Biochemist: The target is a DUF1428 domain-containing protein from Rhodobacterales, possibly just one domain of it: MDFIDCMLAPVDATRLDAYKDFAAKVDAAFIKHGALEVVDCLAEDVPDGEVTSLPKAVALKEGEVVGFAWIRWPSREVRDAAYEKVFSEDPSLNEFPFDGKRMIFGGFTPIVDLMAN
The starting binder is a 66-residue minibinder: MKTEAERRRDEIERMVRMVREAREKAGGSEEFLDSPFFQMYLQSQRRKLREELGITAEEFLELVKQ

Co-folded model of the target and the binder:
Amino acid sequence: MDFIDCMLAPVDATRLDAYKDFAAKVDAAFIKHGALEVVDCLAEDVPDGEVTSLPKAVALKEGEVVGFAWIRWPSREVRDAAYEKVFSEDPSLNEFPFDGKRMIFGGFTPIVDLMAN
Amino acid sequence: MKTEAERRRDEIERMVRMVREAREKAGGSEEFLDSPFFQMYLQSQRRKLREELGITAEEFLELVKQ
């Protein structure tokens, strides 16, 4: 059963190139260790919301944009092992261009999983 | 031939050592343990830690800090 990780982070708008470079390195490492797909994005058309929103979820500050990423894994087991391998192989990946305390993330089981040709 | 308890202890020690080595390579700061990548790693191991190794992620983190 495929497994999905989702991540949201506040990204300093003056450091988008650094964020992109970091994301590319981490995402490639996840693919190397068994992820089927990784997509990492920066906000372009994200509502401010009233009750809640993506900006509110990460306590977005002035001068920041929401970063959003998701990872598709072939199984929970592959995902759990991959995190250990990526973490142990390159600890410099823990140096990142955003406030990690406001990052949120979680793992999800697909309940509807459709793909276009 | 190792017992199950010995295998669990050895695996916990291996994981603690791996995290300490990674922290040292990244400069040894306390901020390493607050980093999102470490937190994603820790969260991904919560089930293994509790269900296979018999400790919480919080207990594991305290071992890393010792």
Every structure and every effect we discuss is computed, plausible but never measured. The first candidate carries Met15Phe/Ala22Pro/Ala26Glu, all in the binder's helix 1. What is the consequence for target engagement?

Structural biologist: Probably much weaker engagement, so the parent stays as it is. In the parent, Ala22 rests on the target's Phe87 and Pro91, while Met15 and Ala26 make only marginal contact. With the changes, the model finds no dependable placement for any of the three. Proline tends to disrupt a helix, which may contribute, but the changes can't be separated.

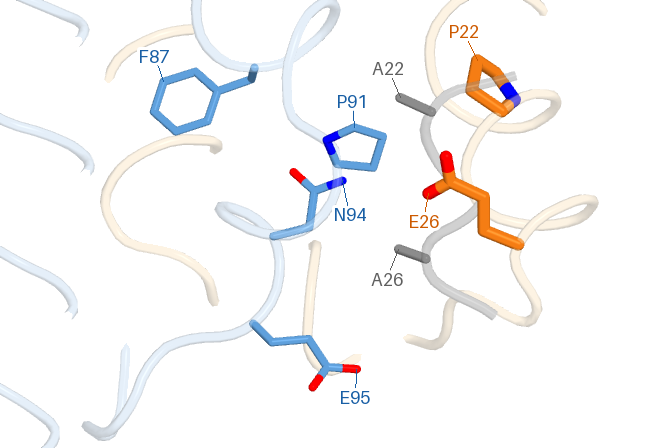
Ala22Pro and Ala26Glu near target residues Phe87, Pro91, Asn94 and Glu95, with the old side chains gray, the new ones orange and the target blue. The close-ups each come from a single predicted structure, whose polar contacts are dashed; the text goes by what most predictions agree on, which may be fewer bonds.

Biochemist: The next candidate has one change, Ala22Ser, in helix 1. Does it hold on to the target more tightly?

Structural biologist: Seemingly not; its predicted grip stays similar, and the parent is kept. Ser22 touches the same two target residues as Ala22 did, Phe87 and Pro91. Serine is nearly as small as alanine, so its added hydroxyl probably matters little here.

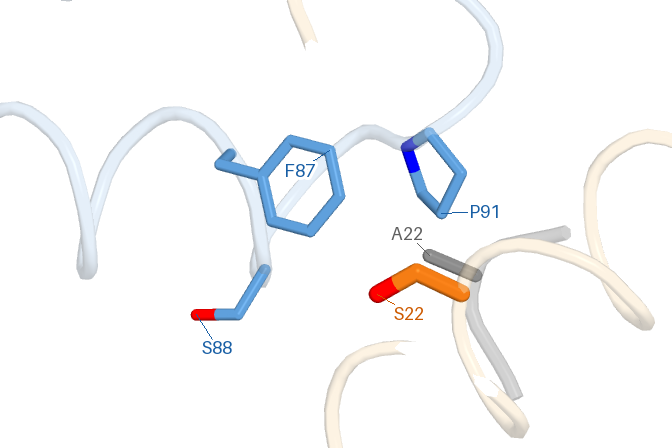
Ala22Ser beside target residues Phe87, Ser88 and Pro91.

Biochemist: Now Tyr41Ile, in helix 3. Would you expect it to destabilise the complex?

Structural biologist: Yes, the complex is likely destabilised, and by a large margin. The parent keeps Tyr41, which lies against the target's Glu84 and Phe87. Ile41 has no reliable modelled position. Isoleucine lacks both the aromatic ring and the hydroxyl, so it is presumably a poor stand-in between an acidic residue and an aromatic one.

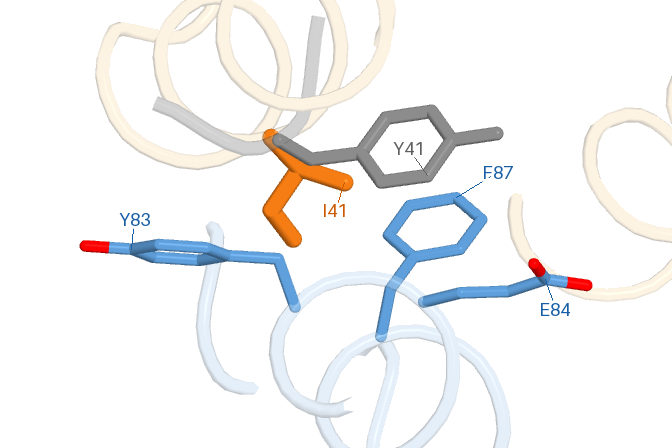
Tyr41Ile beside target residues Tyr83, Glu84 and Phe87.

Biochemist: Val19Phe, in helix 1, is the only change in the next candidate. What does it do to engagement?

Structural biologist: It probably weakens it, so Val19 stays in the parent. Val19 just grazes the target's Phe87, and the model can't place Phe19 with any certainty. My inference is that the larger ring has too little room.

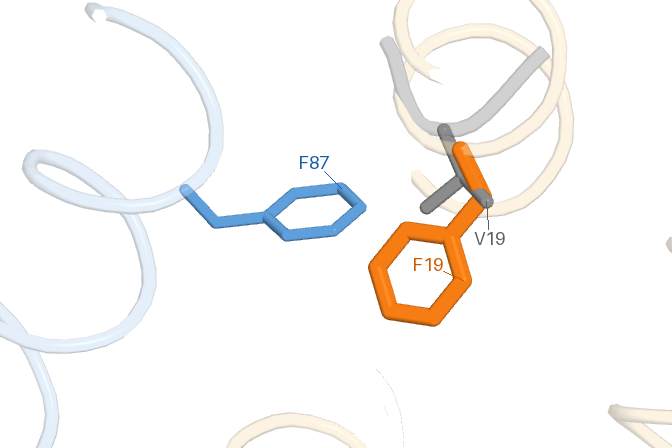
Val19Phe beside target residue Phe87.

Biochemist: The next candidate has Gln43Arg, in helix 3. Is its hold on the target tighter?

Structural biologist: Seemingly not; its grip is predicted to loosen, and the parent is unchanged. Gln43 sits against the target's Phe105. Arg43 keeps that contact, and its side chain adds a hydrogen bond to the backbone of Met103. Nearby, Ser44 gains a backbone hydrogen bond to Arg79 and touches Phe105, but Pro36 loses Met103 and Gln39 loses Phe105. Perhaps a charged group suits this aromatic neighbour poorly, and the new hydrogen bonds don't make up for it.

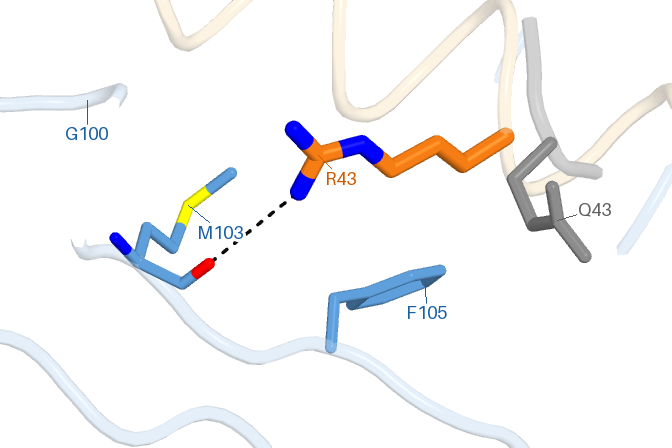
Gln43Arg beside target residues Gly100, Met103 and Phe105.

Biochemist: Take Arg47Tyr, also in helix 3. Does it destabilise the complex?

Structural biologist: No, predicted stability stays about the same, and the parent keeps Arg47. That arginine lies near the target's Arg76, an unfavourable pairing of like charges. Tyr47 makes no lasting contact with the target. Removing a mild repulsion without gaining a contact may simply leave little net effect.

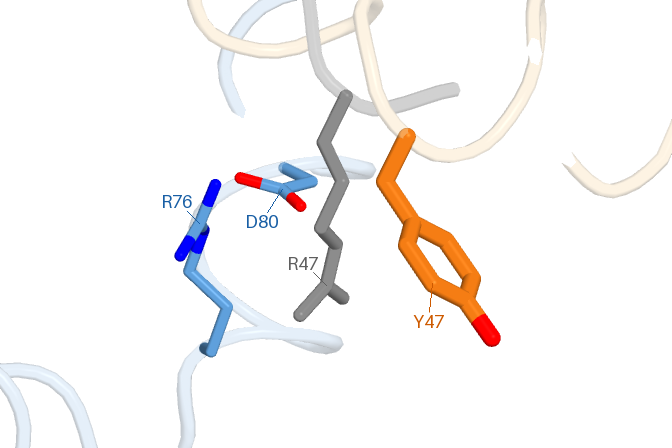
Arg47Tyr beside target residues Arg76 and Asp80.

Biochemist: The next candidate combines Arg14Pro in helix 1, Ser35Asn in the loop before helix 3, and Lys48Glu in helix 3. What is the consequence for engagement?

Structural biologist: Probably no real change, so none of the three is carried forward. Arg14 loses its salt bridge with the target's Glu84, and position 48 goes from a marginal contact to none. Ser35 hydrogen-bonds to Asn94; the side chain of Asn35 bonds to the backbone of Leu93 instead, and both residues touch Phe96. Phe37 gains Phe22, Phe96 and Phe98 but loses Val86, and Lys25 loses Pro91. Gains and losses may offset each other, though the contacts can't prove it.

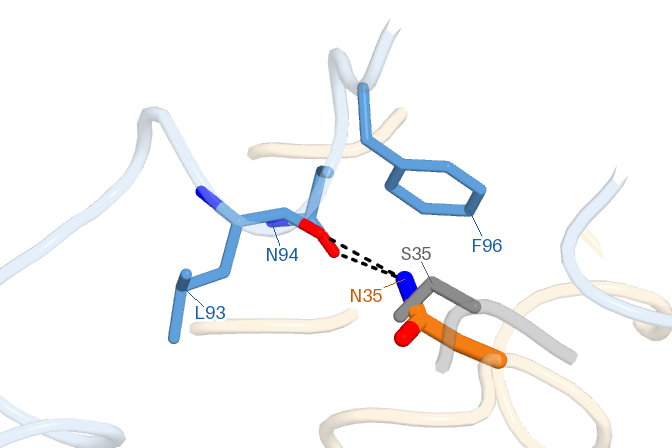
Ser35Asn beside target residues Leu93, Asn94 and Phe96.

Biochemist: Back to position 22 in helix 1, with Ala22Val alone. Does this candidate grip the target more tightly?

Structural biologist: Seemingly yes, by prediction, and Val22 enters the parent. Ala22 touches Phe87 and Pro91; Val22 touches Phe87 and Ser88. Elsewhere, Phe37 picks up Phe96, and Glu11 no longer sits close to the like-charged Glu84. Valine offers more greasy surface to Phe87 than alanine or serine does, which may be the benefit.

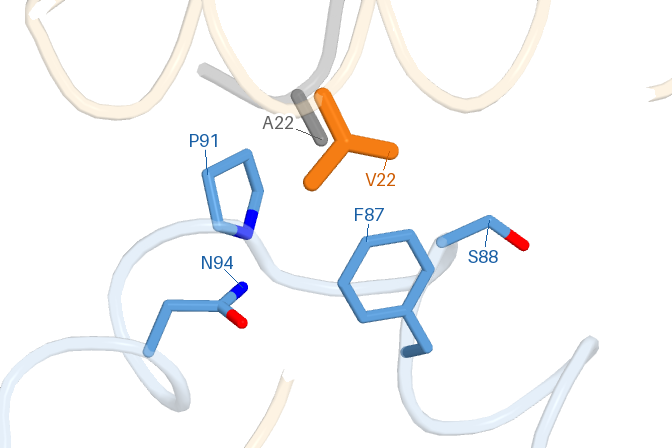
Ala22Val beside target residues Phe87, Ser88, Pro91 and Asn94.

Biochemist: On that parent, the next candidate makes Ala26Val in helix 1, Ser29Thr in the following loop, and Phe37Met in helix 3. Is the complex destabilised?

Structural biologist: No, it is likely stabilised, and all three changes join the parent. Val26 now rests firmly on the target's Pro91 and Glu95, which Ala26 only brushed. Position 29 has no steady contact before or after. Met37 keeps Val86, Phe87, Asn94 and Phe96 but gives up Leu93. Val19 also gains Phe87, and Asp34 gains Lys101. Flexible, greasy methionine seems an acceptable replacement for phenylalanine, but no single change can claim the improvement.

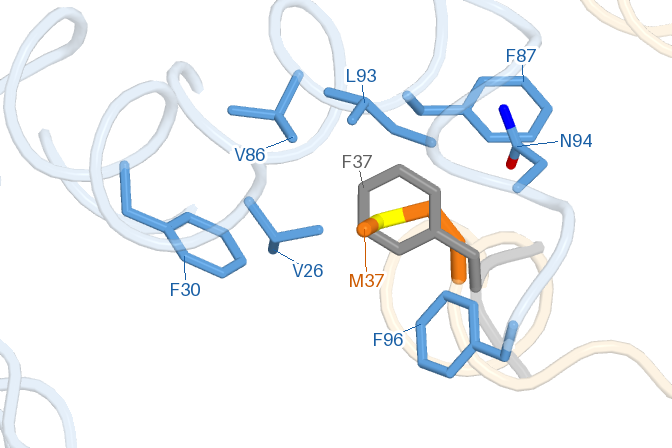
Phe37Met beside target residues Val26, Phe30, Val86, Phe87, Leu93, Asn94 and Phe96.

Biochemist: Next, Met18Lys in helix 1 comes with Met37Gln in helix 3. What happens to engagement?

Structural biologist: It is probably much weaker, and the parent keeps both methionines. Met18 covers Glu84, Phe87 and Ser88; Lys18 keeps only Ser88. Gln37 gains a side-chain hydrogen bond to the backbone of Leu93 and touches Phe22, Leu93 and Asn94, but loses Val86, Phe87 and Phe96. Replacing two greasy side chains with polar ones probably costs contact with the target's greasy surface, though the shares can't be divided.

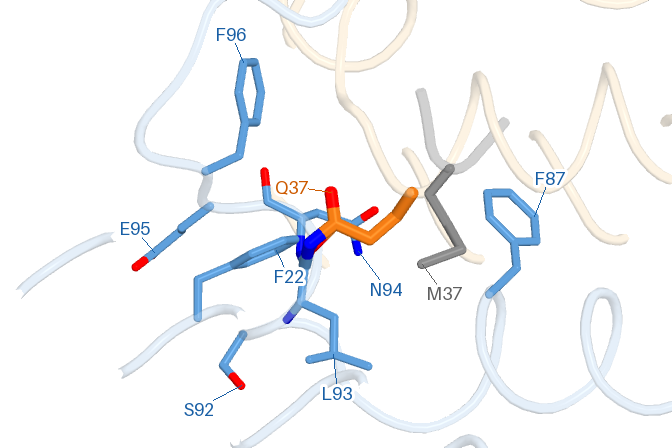
Met37Gln beside target residues Phe22, Phe87, Ser92, Leu93, Asn94, Glu95 and Phe96.

Biochemist: Val19Met in helix 1 and Met40Trp in helix 3 make up the next candidate. Does it hold on more tightly?

Structural biologist: Seemingly not; its grip is predicted to loosen badly, so the parent stands. Trp40 keeps Met7, Tyr83, Phe96, Met103 and Phe105, and adds Phe30 and Phe87. But Met19 leaves Phe87 for a glancing touch on Ser88, and Met18, Val22 and Phe32 all lose Phe87 too. The added bulk may push neighbours away, though the pair can't be untangled.

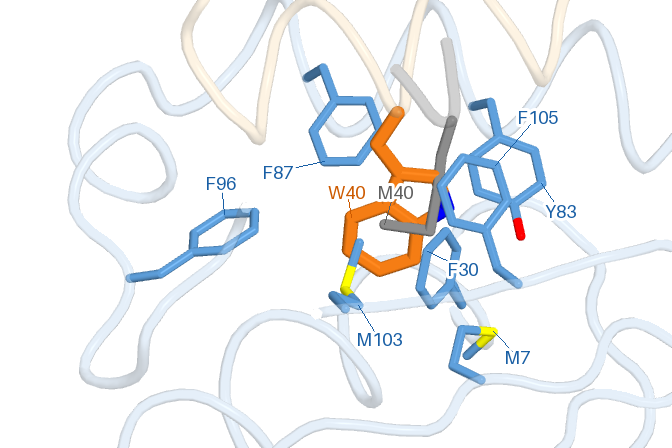
Met40Trp beside target residues Met7, Phe30, Tyr83, Phe87, Phe96, Met103 and Phe105.

Biochemist: The next candidate has Lys25Tyr in helix 1, with Phe38Tyr and Ser44Lys in helix 3. Would it destabilise the complex?

Structural biologist: Yes, a large destabilisation is likely, and the parent is kept. There, Lys25 contacts Pro91, Phe38 contacts Phe87 and Ser44 contacts Tyr83. None of the replacements has a trustworthy modelled position, so the contacts can't say which change does the harm, or why.

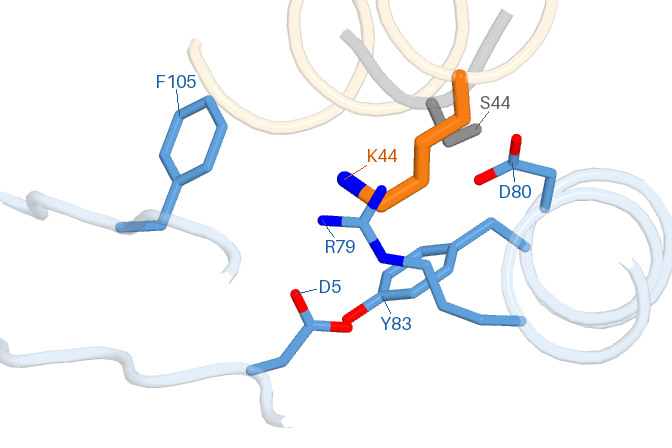
Ser44Lys beside target residues Asp5, Arg79, Asp80, Tyr83 and Phe105.

Biochemist: Met37Ser, in helix 3, now stands alone. What is the consequence for engagement?

Structural biologist: Probably weaker engagement, so Met37 stays in the parent. Ser37 hydrogen-bonds to Asn94 and still touches Asn94 and Phe96, but it loses Val86 and Phe87. Tyr41 gains a hydrogen bond to Glu84, while Gln39 loses Phe105. Serine is likely too small and polar to replace methionine's greasy contacts.

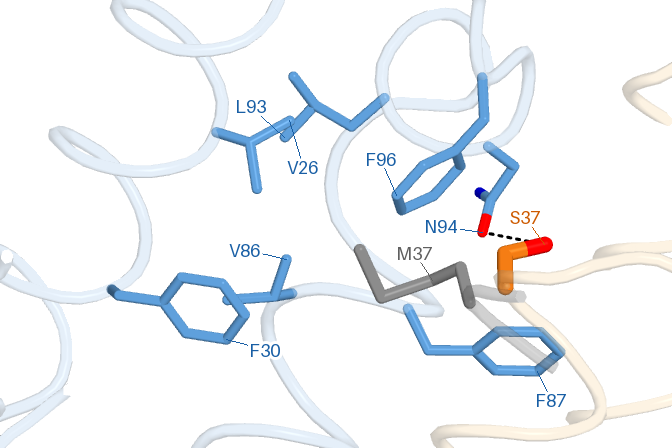
Met37Ser beside target residues Val26, Phe30, Val86, Phe87, Leu93, Asn94 and Phe96.

Biochemist: Then Val19Asp/Val22Leu, both in helix 1. Is the hold on the target tighter?

Structural biologist: Seemingly not; the predicted grip is far looser, and both valines remain in the parent. The binder shifts on the target, and neither new residue keeps a steady contact, whereas both valines touch Phe87. Arg14 loses its salt bridge with Glu84, and Met18 loses Glu84 and Phe87. New backbone hydrogen bonds from Val26 and Thr29 to Asn94 don't compensate. A charged aspartate in place of a greasy valine is a plausible cause, but Val22Leu came with it.

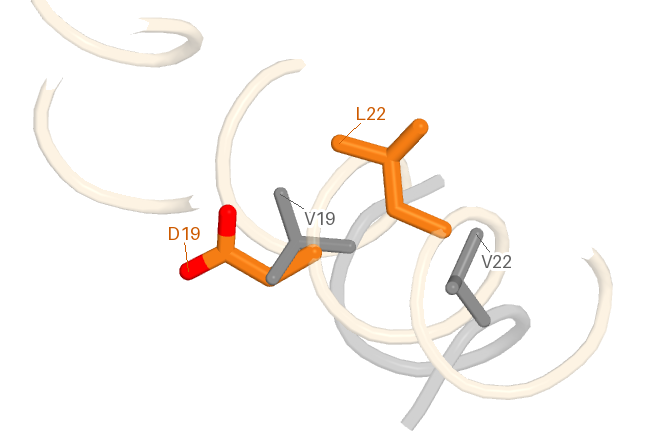
Val19Asp and Val22Leu, with the old binder laid onto the new pose and no target residue close enough to be drawn.

Biochemist: The next candidate joins Val22Met in helix 1, Phe32Tyr in helix 2 and Arg47Ser in helix 3. Is the complex destabilised?

Structural biologist: Yes, it is likely destabilised, and the parent doesn't change. Met22 keeps Phe87 and Ser88 and adds Pro91; Tyr32 keeps Phe87 and Asn94. Arg47, which in this parent has a salt bridge with Glu77 despite lying near Arg76, becomes a serine hydrogen-bonded to Arg76. Ser44 gains Phe105, but Pro36 loses Met103, Met37 loses Phe96 and Gln39 loses Phe105. Losing the salt bridge may contribute, but the three changes can't be separated.

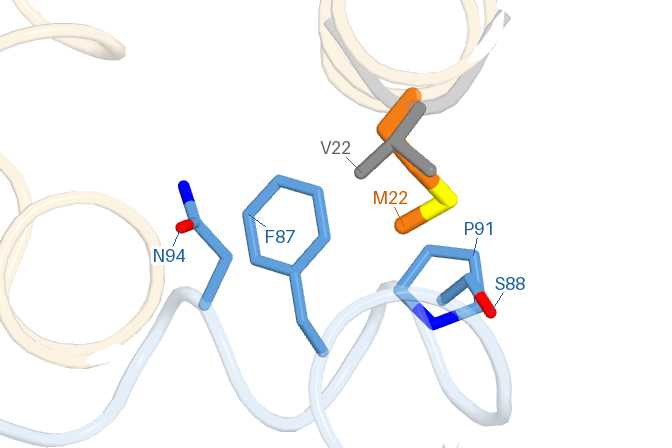
Val22Met beside target residues Phe87, Ser88, Pro91 and Asn94.

Biochemist: Now Val26Ala in helix 1 with Gln43Phe in helix 3. What does this pair do to engagement?

Structural biologist: It probably strengthens it, and both changes enter the parent. Ala26, the original residue, only brushes Pro91 and Glu95, where Val26 sat firmly. Phe43 contacts Phe105, as Gln43 did. An aromatic ring may suit Phe105 better than an amide, but the pair was never split.

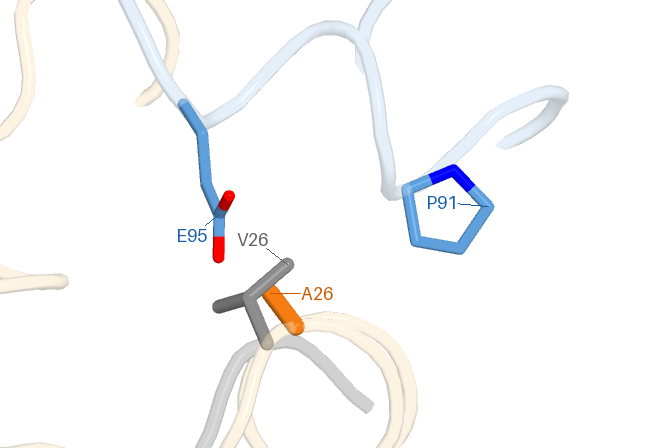
Val26Ala beside target residues Pro91 and Glu95.

Biochemist: So which design finishes as the best?

Structural biologist: This last parent, which is predicted to be far better than the start. It carries Ala22Val, Ser29Thr, Phe37Met and Gln43Phe, with alanine back at position 26: MKTEAERRRDEIERMVRMVREVREKAGGTEEFLDSPMFQMYLFSQRRKLREELGITAEEFLELVKQ

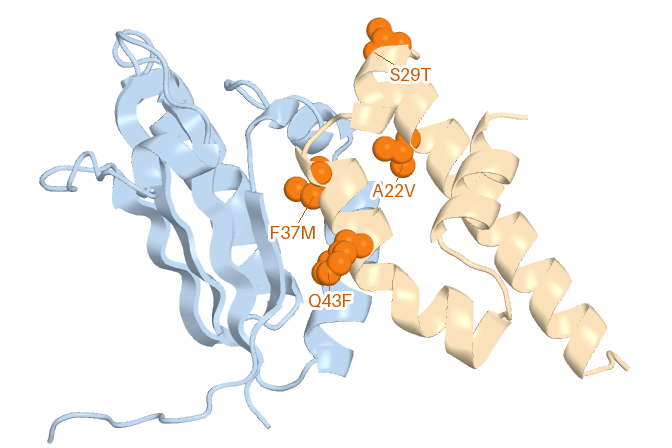
The whole final complex, with the target pale blue, the binder pale orange and the side chains that differ from the start shown as orange spheres.

Biochemist: What does this target want from a binder?

Structural biologist: The predictions favor a greasy surface centred on the target's Phe87. Binder positions 18, 19, 22, 32, 37, 38 and 41 all meet it. Position 22 favors valine over alanine or serine; leucine and methionine appeared only in weaker combinations. Position 19 favors valine: phenylalanine alone was worse, and methionine and aspartate came in poor combinations. Position 37 needs a greasy side chain, since serine alone was worse, and position 41 favors tyrosine over isoleucine.

Biochemist: And around that centre?

Structural biologist: Met40 and Pro36 cover the region of Phe96 and Met103. Near Phe105, position 43 disfavors arginine and probably welcomes phenylalanine. At the edge, Gln45 reaches the backbone of Asp80 through its side chain, but no change tested it. Arg14 pairs with Glu84, yet a candidate without that salt bridge fared about the same. Position 47 tolerates tyrosine.

Biochemist: What should a designer avoid?

Structural biologist: The predictions advise against polar or charged replacements facing Phe87, and against assuming that a new hydrogen bond repays lost greasy contact. Extra bulk is risky at position 19 and perhaps at 40. Proline at 22, lysine at 18 or 44, and tyrosine at 25 or 38 also look doubtful, but each was seen only in company.